The binder covers a surface of an IS200/IS605 family transposase from Acidobacteriota where hydrophobic strand residues lie alongside helices bearing charged side chains. Every structure and binding outcome described here is a prediction from a modeled complex, not a measurement.

The target sequence is MNNMANTYSALFYHIVFSTKGRKRWITPDIEDRVWAYIGGVARAHGLIAIQVGGIEDHIHVLIMAKPIHSPSEIAKWLKGETSKWIHTEFDNMRSFQWQDGYGVFSVSKVKVPAVVEYIKGQRDHHSSEAFEDEYERMLERHGVEFDPQYLLG

The starting design, an 86-residue minibinder, is SGIRVELARDEDGNLVILAYFNDEPFEGIGEEDSPLYKLLKFANDSGFNISLDPDDDEPKFVFSQEDPGEEFFEDFLEEAKEVASQ

A model of the two together, with the target as the first chain:
Amino acid sequence: MNNMANTYSALFYHIVFSTKGRKRWITPDIEDRVWAYIGGVARAHGLIAIQVGGIEDHIHVLIMAKPIHSPSEIAKWLKGETSKWIHTEFDNMRSFQWQDGYGVFSVSKVKVPAVVEYIKGQRDHHSSEAFEDEYERMLERHGVEFDPQYLLG
Amino acid sequence: SGIRVELARDEDGNLVILAYFNDEPFEGIGEEDSPLYKLLKFANDSGFNISLDPDDDEPKFVFSQEDPGEEFFEDFLEEAKEVASQ
């Protein structure tokens, strides 16, 4: 959906969220389907997901967005519609839940390739690092103050 | 425009569309009237998932979609080339 005729934007959001309790629901045998569905949710709302990735317990999404859509709407759509689909599609995942909360970070156009590579390399990154440590580093790098007791939700 | 679009297969044998763009990275990616943006929008609207391959020598977008069949990919490719030439 186009904005008004004279509106120009280059809005890229790096969105991060995890499964509830970081339970390792999204195994390698299903992850490609989950990533693809998240891309489809974005598409259904007029967004372009440039990269979706993650590992068993968390998701990274790079979204090219429009001014009309807030980051909170985007996160709500990605999380809510995907969990509903997961419940329907996988009999053994009816108790699947996302953890409350999400991270969202603006990405400049020149940094988009680096973020894409970072998302593609998630499994290698987490061979020795937990999601919480990664997320704290992201918050610190972006200058976001946080309470360690409530890091995610 | 400098955008080249072709049909290919990924390492798993699945059909994909490759959209190669100029060395200037992401020229027009956020500009709605650019050929690159129009192509990404067209792929998105046609049900493709989009990913960027920032390969050092040949950066490209990869458009993928489950089970649309080879004829659909060929039809899309023909129109995508026209969109990219605008």

Binder F26 lies against target K109, V112 and P113, while binder I29 and Y37 share target M64. Binder N44, F48 and N49 gather around target R43, and binder L52 and P54 meet the helix running from target P113 to K120. This is the first working design, and each mutant is made from, and compared with, the best design so far.

The first mutant, E27L with N49M, ranks far worse. Binder E27 only grazes target K109, but N49 makes a hydrogen bond to target R43 that methionine is poorly suited to replace. The mutant cannot be placed reliably on the target, so that loss is only a possible cause.

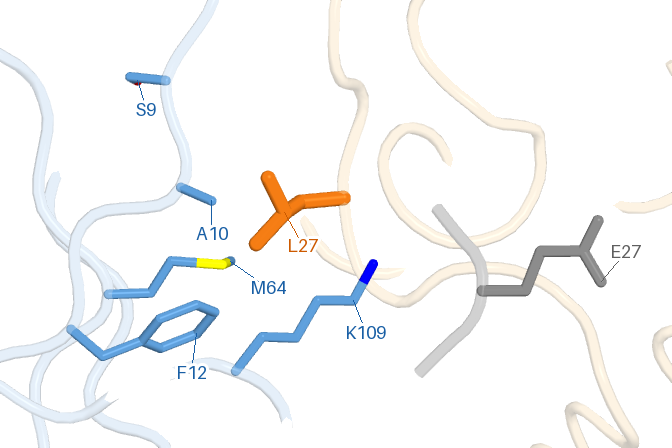
E27L near target F12, M64 and K109, overlaid on the earlier pose, with the old side chain gray, the new one orange and target residues blue. The close-ups each come from a single predicted structure, whose polar contacts are dashed; the text goes by what most predictions agree on, which may be fewer bonds.

Combining N44D, I50R and L52A lowers predicted affinity. Alanine shortens the leucine that rests on target P113 and V116, while the other edits bring charges near target I48. Any of these could hurt, and no dependable complex emerges to distinguish them.

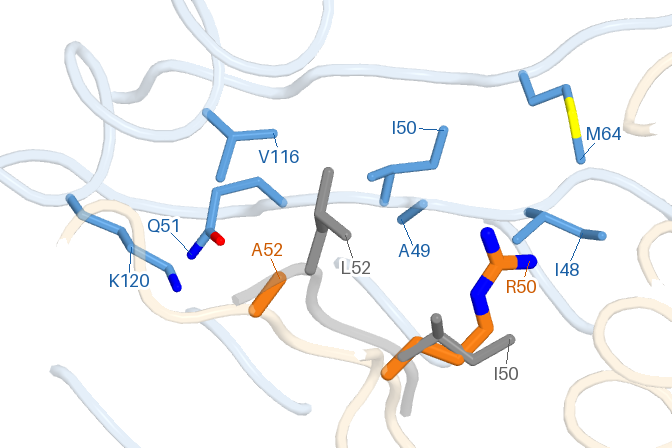
L52A and I50R overlaid on the earlier pose, near target I48, Q51 and V116.

The mutant E32H, N44S, S51V is predicted to bind far worse, and its position is uncertain. Of the original residues, N44 does most at the interface, lying against target R43 and I48 and hydrogen bonding to the L47 backbone. Serine may be too short to do the same.

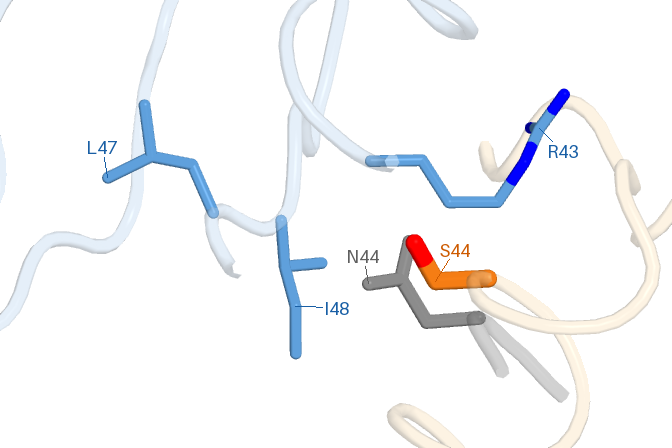
N44S overlaid on the earlier pose, beside target R43, L47 and I48.

F26W with F61L ranks about the same and is not kept. In the binder's first helix, tryptophan still covers target V112 and P113 but gives up K109, which instead forms a salt bridge with binder E31. These changes may offset each other. Neither residue at binder position 61 holds a steady contact.

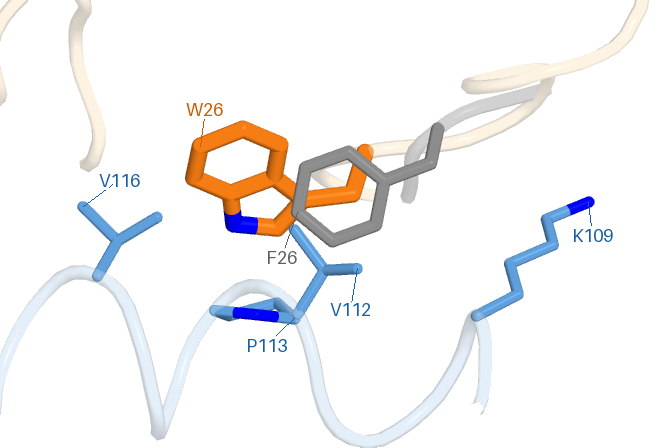
F26W beside target K109, V112 and P113.

Together, L52M, D53Y and D55E rank far better and give the new working design. In the binder's third strand, flexible M52 reaches target V112 and V116, and its backbone hydrogen bond moves from target K120 to Q51. Y53 lies against K120, which aspartate scarcely reached, and E55 meets target E117. A closer fit along this helix plausibly explains the gain, although no edit can be credited alone.

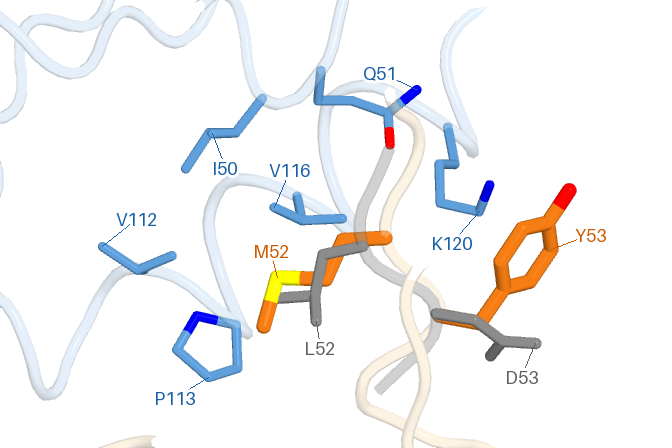
L52M and D53Y among target Q51, V112, V116 and K120.

With F48L, N49I and S51F, predicted affinity is far lower and the binder has no clear placement. In the working design, N49 hydrogen bonds to target R43, and S51 to target Q51 and K120. Hydrophobic side chains cannot supply these bonds, which may explain the decline.

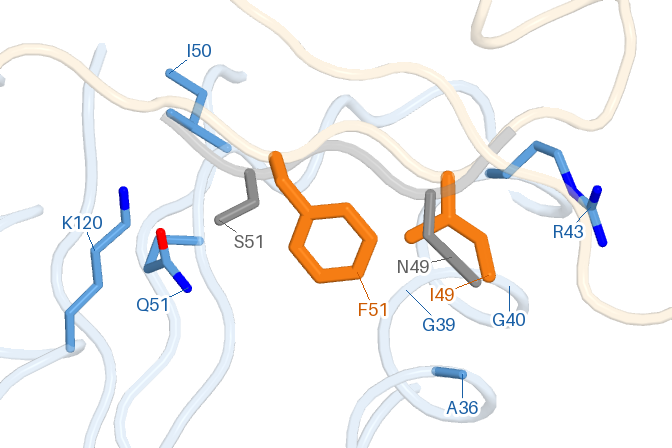
N49I and S51F near target A36, R43, Q51 and K120.

The mutant F26Y, N44L, Y53N is far inferior by the score. Leucine resembles asparagine in size but lacks the amide that bonds to the target L47 backbone, and N53 has no ring to lay against target K120. Without a trustworthy complex, both explanations remain tentative.

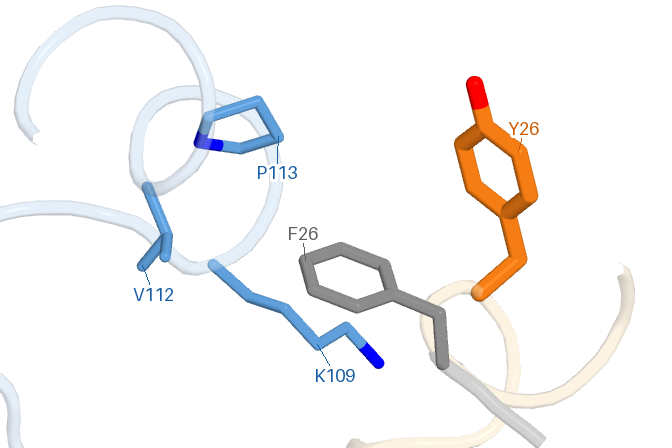
F26Y overlaid on the earlier pose, beside target K109, V112 and P113.

Pairing N44D with Y53W ranks far worse and leaves the binding geometry unresolved. Aspartate might seem suited to nearby target R43, but unlike asparagine its side chain cannot donate a hydrogen bond, which the target L47 backbone may require. The larger ring beside target K120 could also be responsible.

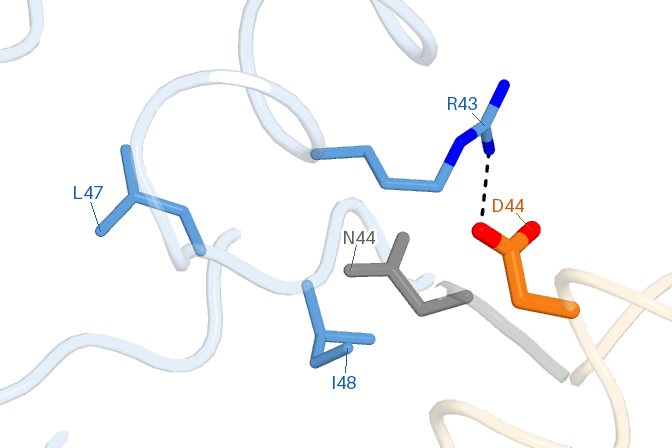
N44D beside target R43, L47 and I48.

Y37H with P54R is predicted to bind far worse. Binder Y37 covers target M64, and P54 fits against target P113, V116 and E117. Histidine offers less nonpolar surface, and arginine replaces a compact, rigid ring with a long charged chain. Either could spoil the fit, though the new contacts cannot be assigned.

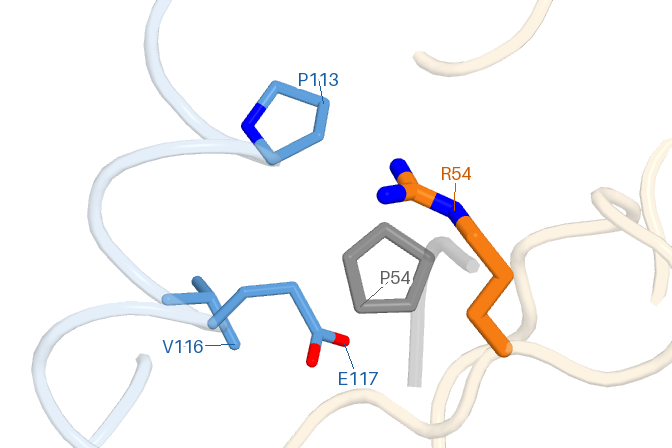
P54R beside target P113, V116 and E117.

L40F with S51F also ranks far worse, with no convincing placement. Binder L40 only skims target I48 and M64, whereas S51 bonds to target Q51 and K120. Both mutants containing S51F fare poorly, suggesting that a small polar residue suits this site, although neither isolates the edit.

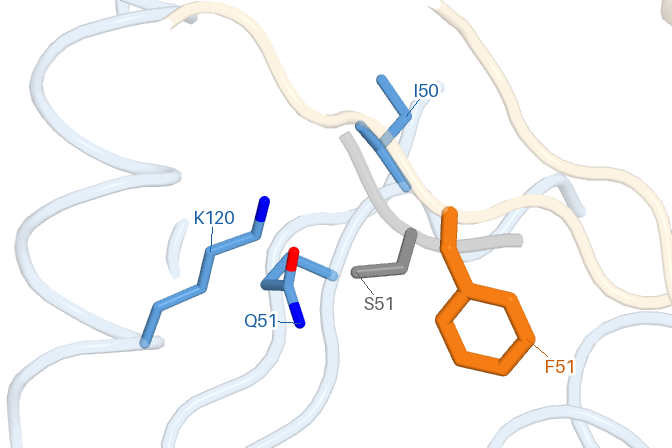
S51F beside target I50, Q51 and K120.

F26L with E27A leaves predicted affinity essentially unchanged, and the working design stands. Leucine loses most of the ring's contact with target K109, V112 and P113. Alanine keeps the hydrogen bond to K109, since it comes from the binder's backbone. New contacts, including a salt bridge from binder E31 to K109, may compensate for the missing ring.

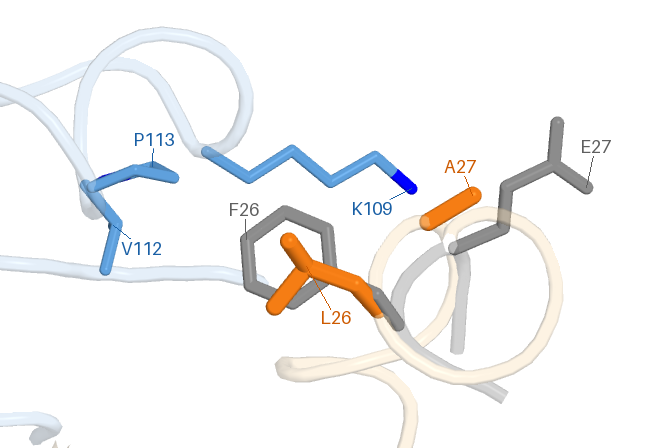
F26L and E27A beside target K109, V112 and P113.

The mutant I29M, N44W, P54E ranks far worse, and the binder sits differently. Binder residue 29 moves from target F12 and K109 to W35 and A36, residue 44 leaves the R43 region for F12, K109 and V112, and residue 54 shifts to T7, K66 and P67. Losing the contacts of N44 and P54 may be what unseats the original arrangement.

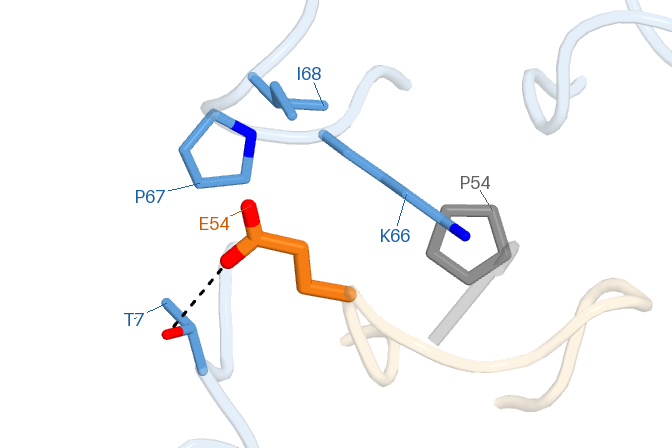
P54E near target T7, K66 and P67, with the old binder overlaid on the new pose.

Predicted affinity is far lower for G47N with P54A. Alanine retains target P113 but loses V116 and E117, and the backbone hydrogen bonds from binder residues 44 and 47 to target R43 disappear. Glycine permits unusual backbone angles and proline restricts them, so altered loop shapes may add to the lost packing.

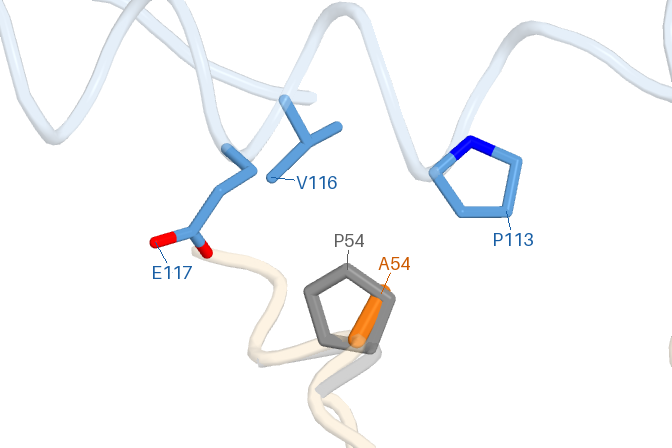
P54A beside target P113, V116 and E117.

I29L, M52A and Y53V together are far inferior by the score. A52 keeps target V116 but no longer reaches V112, and V53 hardly meets target K120. Although L29 picks up target M64 and V112, binder residues 26, 27 and 29 let go of target K109. The smaller strand side chains probably leave the target helix less well covered.

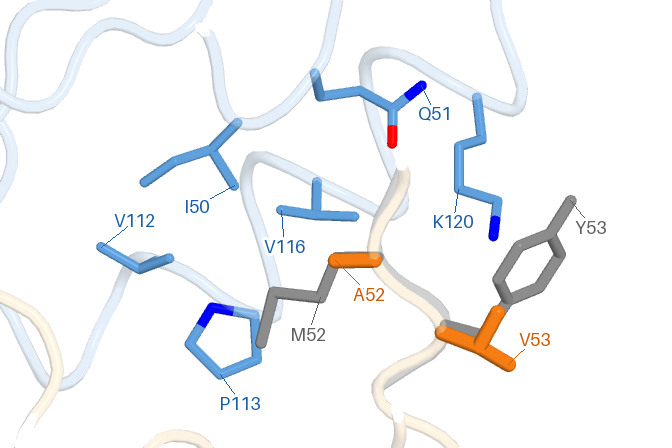
M52A and Y53V among target Q51, V112, V116 and K120.

The mutant E27D, G47R, P54T is predicted to bind far worse and yields no reliable complex. It again replaces both the glycine near target R43 and the proline against target P113, V116 and E117. This fits a role for those loop residues without showing which matters more.

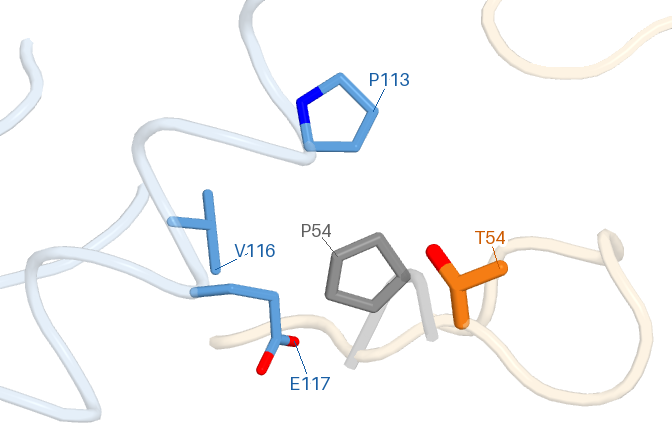
P54T overlaid on the earlier pose, beside target P113, V116 and E117.

Combining K41N, N49L and E55D ranks far worse. Leucine still touches target A36 but loses the hydrogen bond to R43, and D55 puts its negative charge close to that of target E117. Binder F26 also loses its contacts, so local polar mismatches may disturb the wider interface.

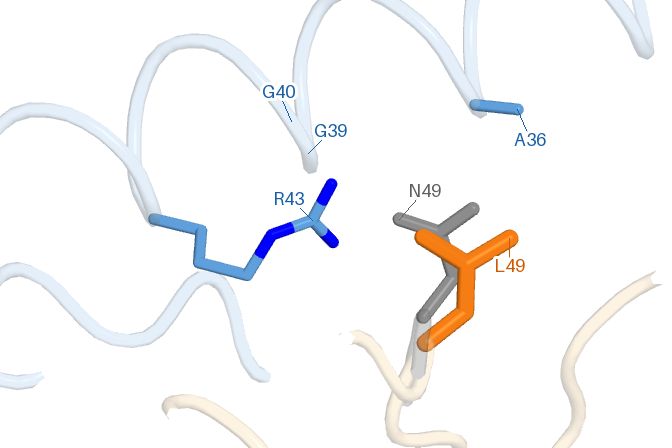
N49L beside target A36, G39, G40 and R43.

Y20F with G30A ranks better and becomes the working design. Where glycine only brushed the surface, A30 rests against target A10 and F12 and makes a backbone hydrogen bond to K66. Binder M52 and F61 gain contact with target I50, although binder I29 leaves F12 and the backbone bonds from residues 44 and 47 to R43 lapse. The added methyl group may fill a small gap. Binder residue 20 has no steady target contact before or after, but an effect through the fold cannot be excluded.

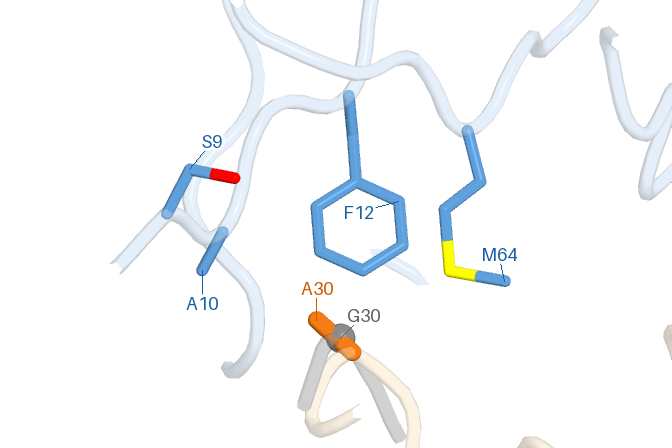
G30A beside target S9, A10, F12 and M64.

The best design overall carries Y20F, G30A, L52M, D53Y and D55E. It ranks far better than the start, and its interface is modeled with confidence.

Its sequence is SGIRVELARDEDGNLVILAFFNDEPFEGIAEEDSPLYKLLKFANDSGFNISMYPEDDEPKFVFSQEDPGEEFFEDFLEEAKEVASQ

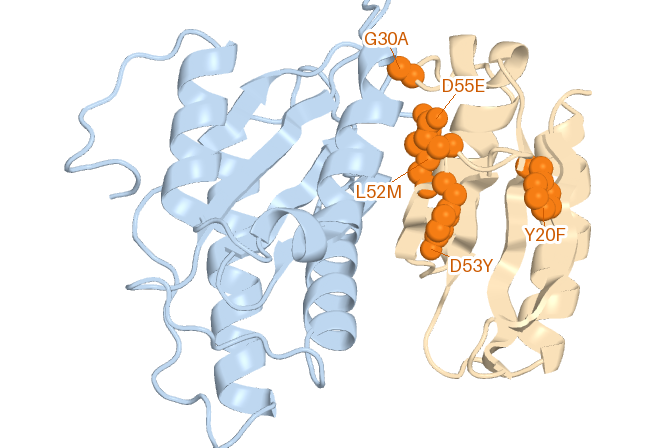
The final complex, with the target pale blue, the binder pale orange and side chains that differ from the start as orange spheres.

The predictions favor a binder that closely covers the target helix from V112 to K120, with a long hydrophobic methionine at binder position 52, tyrosine at 53, proline at 54 and glutamate at 55. They also favor small polar side chains where the target offers hydrogen bonds: binder N44 at the L47 backbone and S51 between Q51 and K120. Asparagine is preferred at binder position 49 too, although the final model shows it against target A36 without its earlier bond to R43. Binder A30 and Y37 supply nonpolar contact with target A10, F12 and M64, while positions 26 and 27, near target K109, tolerate some variation.

The changes to avoid are hydrophobic replacements at binder positions 44, 49 and 51, shorter side chains at 52 and 53, and loss of G47 or P54. Because every mutant combines edits, these preferences describe patterns across designs rather than the isolated effect of any one residue.